Researcher: The target is a bacterial four helix bundle protein: MQNDECGMQRGSMEQKRDILERTKAFALRIIRLYSALPQKTEAQVLGKQVLRSGTSVGAQLREGKRSRSDVEMISKTESALQELEETAYWLELLAESGIVKAELLADLQRETDELTAILVTSVKTLKSRKAK

The starting nanobody, numbered sequentially rather than by an antibody scheme, is: QVQLVETGGGLVQPGGSLRLSCTASGFTFSGRYMHWVRQAPGKGLEWLSSISRFGALISYADSVKGRFTISRDNAKNTLYLQMNSLQPDDTAVYFCARGFSLGPSLNFAYWGQGTQVTVSS

The predicted pose of the binder on its target:
């Protein structure tokens, strides 16, 4: 019988990626977006908002992990989810205002959706442990 | 003007399949979670399924899990519900709704007019 240990699902390995590294990569992409924005006032105001919210996601998670408390980890993960929702809104405004072409934001918007899904699942898992 | 228009309903026999569509306009479709809800004759609203902005997170009510599949095509501003193994109890008016979070919730500000699905011999 043949076990394909080298053929472990790529999706399974990707699903186990360190969320702290993934949210850091997300933050760096947000920083690059900000650096590329036009200098005019509305772009800079919206850009600073998305810069703050987008970089805060990983920061919240790192605070939660440091606490070693499930209660605090739930709280920080829920805060990170709020930051992702805010980030989604600022990205939507940048696209709909025409400040950034929508196609240039699509990958970042998709990553925002994927990070949200991961963190929702994390909160559900943590809450079911606590409910016992 | 926010508009949600459902199509694809009809009469099917038990065990049959239908695919519902919901065409959206007047808002950024990819910026919203989308939902399917139904109302059977003489009954209240029942949440069925939700899908996140790009489909990374999907949920289903237990009553339809395994039989119904929600999906979306953001390029076409269209939400879908593939319904398989239909039973007489699935007879209802089916609505799409727009929201900001995953269900199950019925607190939506914008709904379509609905499409009738009838499952009968």
């Amino acid at each position: 019988m043949q076990n394909d240990e080298c053929g472990m699902q790529r999706g399974s390995m990707e699903q186990k990626r360190d969320i702290l590294e993934r949210t850091k990569a997300f933050a760096l992409r947000i920083i690059r977006l900000y650096s590329a924005l036009p200098q005019k006032t509305e772009a800079q105001v919206l850009g600073k908002q998305v810069l703050r919210s987008g970089t805060s996601v990983g920061a919240q998670l790192r605070e939660g992990k440091r606490s070693r408390s499930d209660v605090e980890m739930i709280s920080k993960t829920e805060s990170a989810l709020q930051e992702l929702e805010e980030t989604a809104y600022w990205l939507e405004l940048l696209a709909e205002s025409g400040i950034v072409k929508a196609e240039l934001l699509a990958d970042l918007q998709r990553e925002t959706d994927e990070l949200t899904a991961i963190l929702v699942t994390s909160v559900k898992t943590l809450k079911s442990r606590k409910a016992k | 003007q926010v508009q949600l228009v459902e199509t694809g309903g009809g009469l099917v026999q038990p065990g049959g399949s239908l695919r519902l569509s919901c065409t959206a306009s007047g808002f950024t479709f990819s910026g919203r979670y989308m939902h399917w809800v139904r109302q059977a004759p003489g009954k209240g609203l029942e949440w069925l399924s939700s899908i996140s902005r790009f489909g990374a997170l999907i949920s289903y009510a237990d009553s339809v899990k395994g039989r119904f599949t929600i999906s979306r095509d953001n390029a076409k501003n269209t939400l879908y519900l593939q319904m398989n193994s239909l039973q007489p109890d699935d007879t209802a008016v089916y609505f799409c709704a727009r929201g900001f979070s995953l269900g199950p919730s019925l607190n939506f500000a914008y709904w379509g007019q609905g499409t009738q699905v009838t499952v009968s011999s």

All structures and outcomes here are computed predictions, not measurements. What does S30T+G55A do to the binder?

Modeller: Predicted binding is about the same, so the starting design remains the incumbent. Position 30 in CDR1 makes no steady contact either way. In CDR2, A55 keeps glycine's backbone hydrogen bond to target D113, so a methyl group seems to fit.

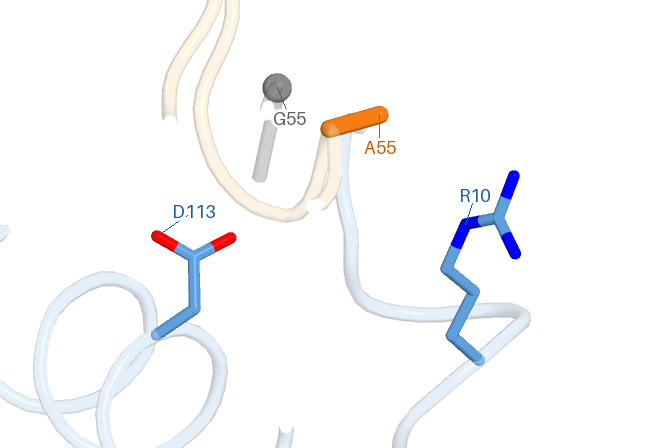
G55A near target R10 and D113, with the old side chain gray, the new one orange and target residues blue. Only one of the repeated predictions is pictured each time, with dashes for its possible hydrogen bonds; the discussion ignores those that don't recur across predictions.

Researcher: And T28K+G55Y?

Modeller: It is predicted to bind far worse. Binder T28 in CDR1 hydrogen-bonds to target E96, and G55 to target D113, but the variant has no reliable placement. Lysine might suit a nearby glutamate, while tyrosine may crowd the loop; neither edit is isolated.

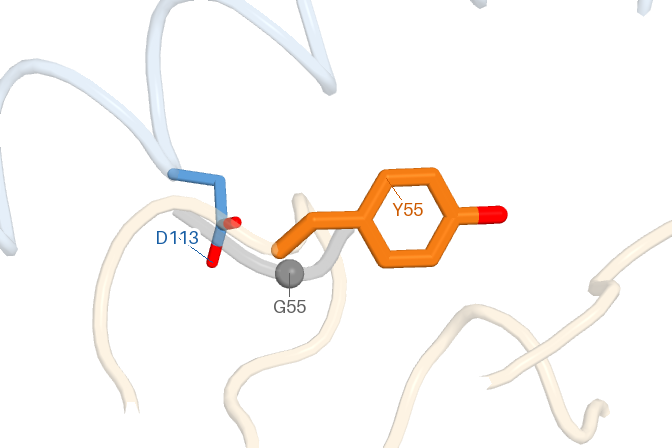
G55Y laid onto the incumbent's pose beside target D113.

Researcher: What about S30T+S105D?

Modeller: Predicted binding is essentially unchanged, and neither edit is kept. Binder positions 30 and 105, the latter in CDR3, form no lasting contact before or after.

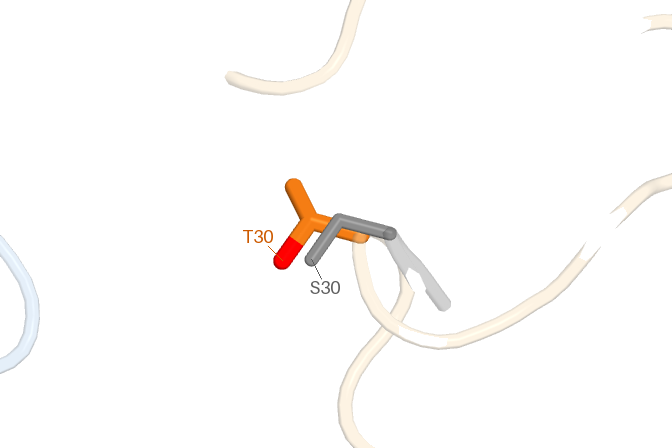
S30T, with no target residue close enough to draw.

Researcher: How does R53G+L57P fare?

Modeller: It is a far poorer predicted binder, with no convincing pose. In the incumbent's CDR2, R53 forms a salt bridge with target E85 and a backbone hydrogen bond to D113, while L57 rests against target A117 and V120. Glycine removes the charge, and proline may distort the loop.

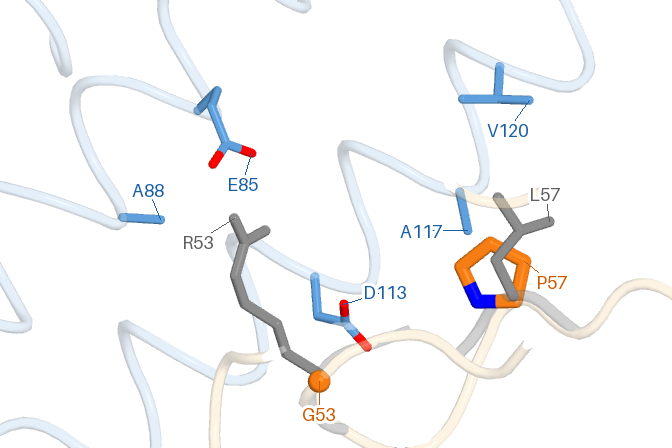
R53G+L57P laid onto the incumbent's pose near target E85, D113, A117 and V120.

Researcher: And S52R+R53N?

Modeller: This is predicted to bind far worse, and its position is uncertain. Binder S52 in CDR2 hydrogen-bonds to target D113, where arginine may be too long despite its favorable charge. Neutral N53 cannot replace the salt bridge to target E85.

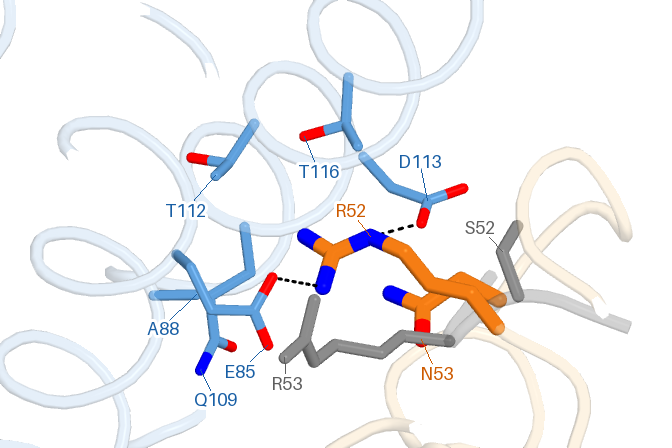
S52R+R53N near target E85, D113 and T116.

Researcher: What happens with R53E+F54W?

Modeller: The result is a much poorer predicted binder that finds no dependable pose. Glutamate at 53 would plausibly repel target E85. Binder F54, also in CDR2, lies against target Q109, R110 and D113, where a larger ring may not fit.

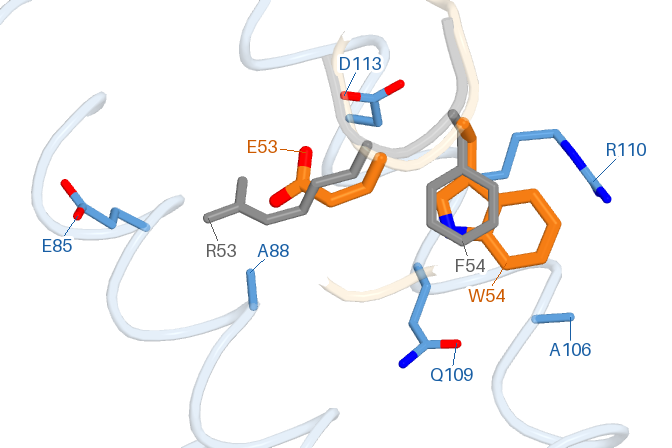
R53E+F54W near target E85, Q109, R110 and D113.

Researcher: And Y33W+S52M?

Modeller: It is predicted to bind far worse, leaving the new contacts unknown. Binder Y33 in CDR1 only grazes target T116, while S52 bonds to target D113. Methionine lacks serine's hydroxyl, and both edits add bulk, so either could be responsible.

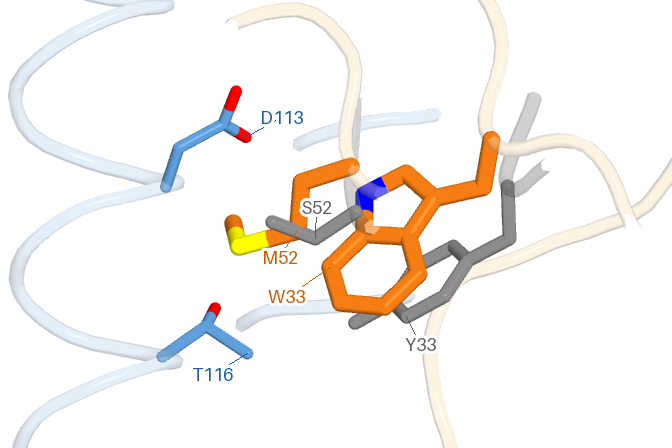
Y33W+S52M near target D113 and T116.

Researcher: What about R53Y+P104G?

Modeller: It too is a far poorer predicted binder, without a trustworthy pose. Tyrosine gives up the charge pairing with target E85. Binder P104 has no steady contact, though glycine could loosen CDR3.

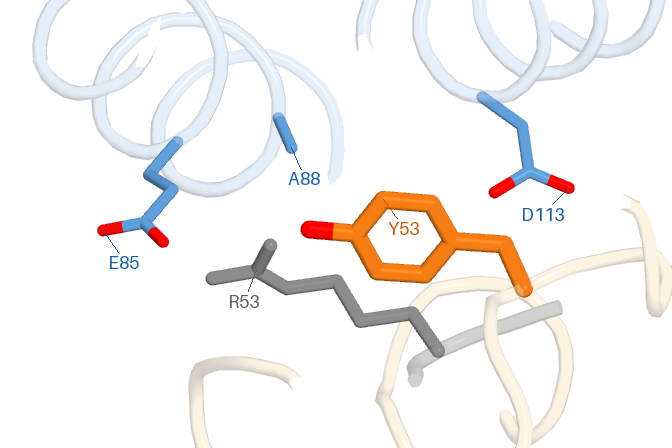
R53Y near target E85, A88 and D113.

Researcher: How does T28L+G55A fare?

Modeller: It is a better predicted binder and becomes the incumbent, carrying both edits forward. Where T28 hydrogen-bonds to target E96, L28 lies against E92 and E96 and bonds to E96 through its backbone. Glutamates have nonpolar methylene groups that leucine can cover. A55 retains the backbone bond to target D113. G55A also appears in the neutral first round, which hints at leucine's contribution, though T28L is never tried alone.

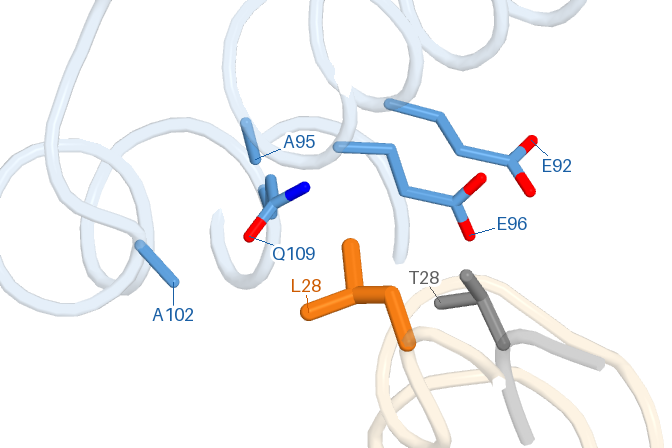
T28L near target E92, A95 and E96.

Researcher: And F54Y+A56L?

Modeller: It is predicted to bind far worse than the new incumbent and cannot be placed reliably. Binder F54 and A56 both make backbone hydrogen bonds to target D113, and A56 nestles against target D113 and E114. Leucine may overfill that space, although tyrosine could contribute.

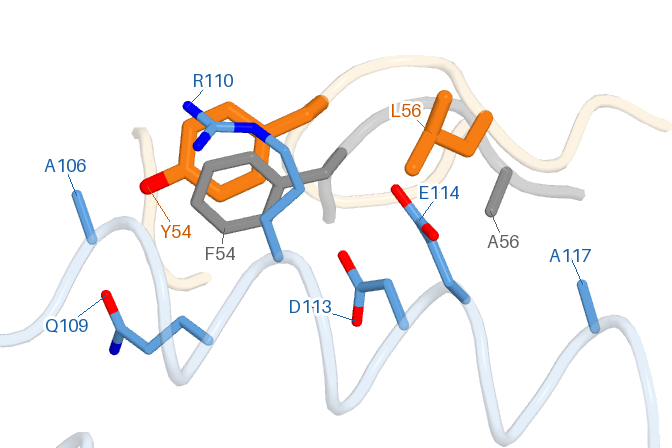
F54Y+A56L near target Q109, R110, D113 and E114.

Researcher: What does G31R+F100V do?

Modeller: It gives a much poorer predicted binder with no settled pose. G31 in CDR1 only brushes target E92, as F100 in CDR3 does target E85. These slight contacts do not explain the loss.

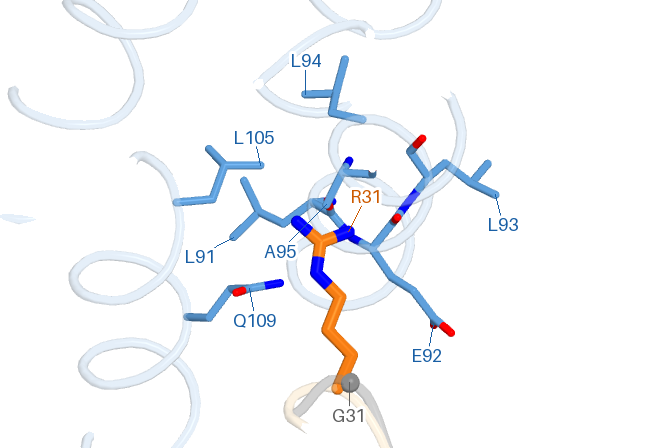
G31R laid onto the incumbent's pose near target E92, A95 and Q109.

Researcher: And R53Y+F54Y?

Modeller: This pair is predicted to bind worse, though it keeps a pose. Y53 sits against target A88 and D113, losing arginine's salt bridge and backbone bond. Y54 keeps phenylalanine's contacts and adds a hydrogen bond to target Q109. The losses at 53 probably outweigh that addition.

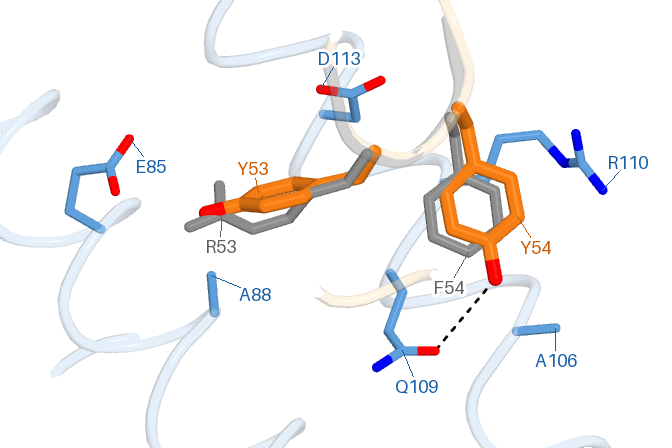
R53Y+F54Y near target E85, A88, Q109 and D113, with the old binder laid onto the new pose.

Researcher: What about S52R+A56R?

Modeller: It is a far poorer predicted binder, with no clear placement. Binder S52 and A56 both bond to target D113, and A56 also touches target E114. Arginines complement that acidic patch in charge, but there is probably too little room.

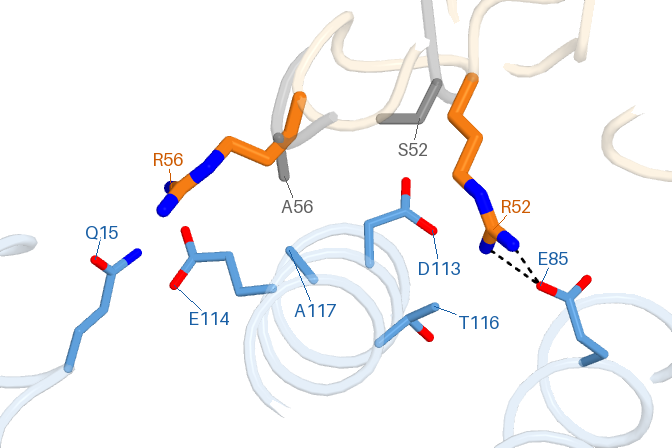
S52R+A56R near target D113, E114, T116 and A117.

Researcher: And R32Q+L57M?

Modeller: It is predicted to bind better, and both edits join the incumbent. In CDR1, Q32 replaces a salt bridge to target E92 with a hydrogen bond. M57 contacts target T116 and A117 instead of A117 and V120, perhaps because flexible methionine follows the helix surface more easily. Binder F54 also gains contact with target A106, while R53 loses its backbone bond to target D113. The interface seems to resettle, and neither edit can take sole credit.

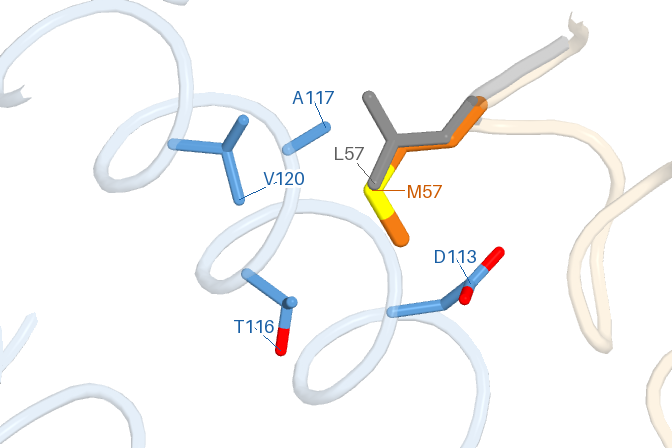
L57M near target T116, A117 and V120.

Researcher: How does L28N+M57F fare?

Modeller: It is predicted to bind far worse, and the pose becomes unreliable. Asparagine removes the nonpolar side chain lying on target E92 and E96, while a rigid ring may fit poorly against target T116 and A117. Either could matter.

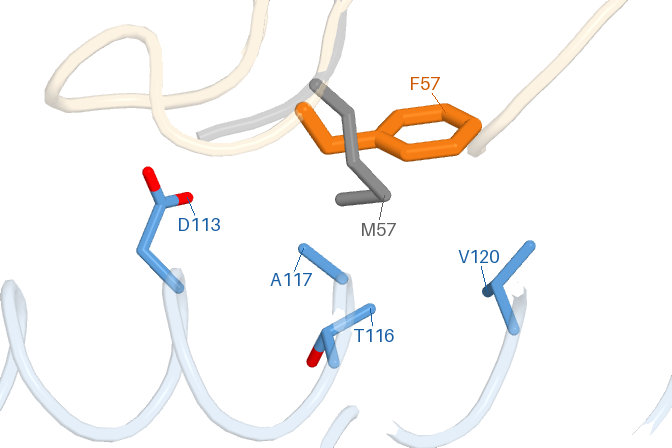
M57F near target T116, A117 and V120.

Researcher: What about F54Y+F100Y?

Modeller: Predicted binding is about level, so the incumbent stays. Y54 gains a hydrogen bond to target Q109 but loses contact with A106, and binder R53 regains its backbone bond to target D113. Position 100 still only skims target E85. The extra bonds bring no evident benefit, perhaps because polar groups must shed water to form them.

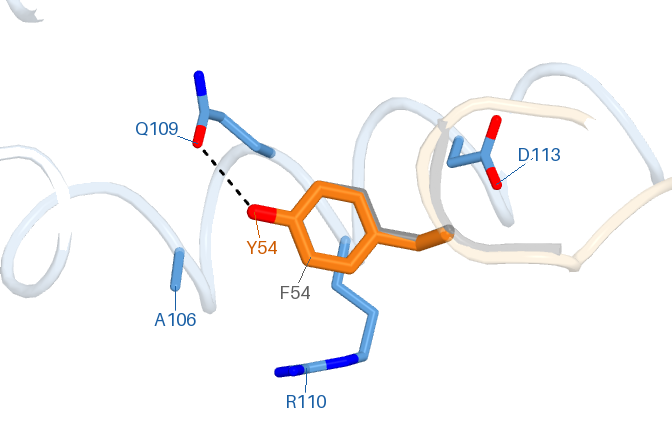
F54Y near target A106, Q109, R110 and D113.

Researcher: Which design is best overall?

Modeller: The one carrying T28L+R32Q+G55A+L57M, a far better predicted binder than the start, with a confidently modelled interface: QVQLVETGGGLVQPGGSLRLSCTASGFLFSGQYMHWVRQAPGKGLEWLSSISRFAAMISYADSVKGRFTISRDNAKNTLYLQMNSLQPDDTAVYFCARGFSLGPSLNFAYWGQGTQVTVSS

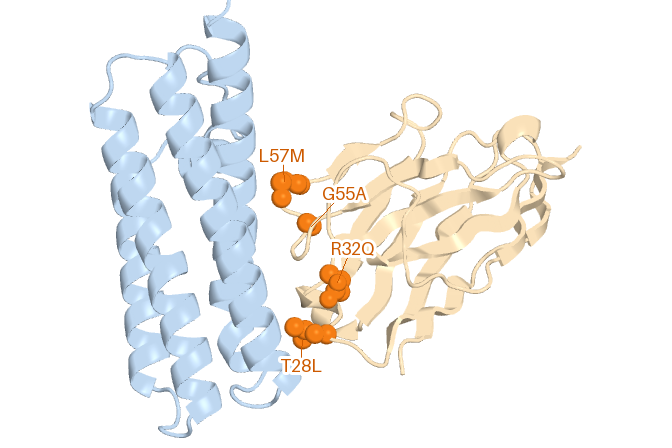
The final complex, with the target pale blue, the binder pale orange and side chains that differ from the start as orange spheres.

Researcher: What does this target want from a binder?

Modeller: The predictions favor a compact CDR2 gripping target D113 through binder S52 and the backbone of positions 54 to 56. They favor serine at 52, small residues at 55 and 56, and arginine at 53 to pair with target E85. Phenylalanine at 54 covers target A106, Q109 and R110, with tyrosine apparently tolerated, and a flexible nonpolar chain at 57 meets target T116 and A117. In CDR1, they favor leucine at 28 against target E92 and E96, and a hydrogen-bond donor such as glutamine at 32 for E92.

They argue against bulk at 52, 55 and 56, losing the positive charge at 53, lysine or asparagine at 28, and proline or phenylalanine at 57. Because the edits come in pairs, each single-position preference remains an inference.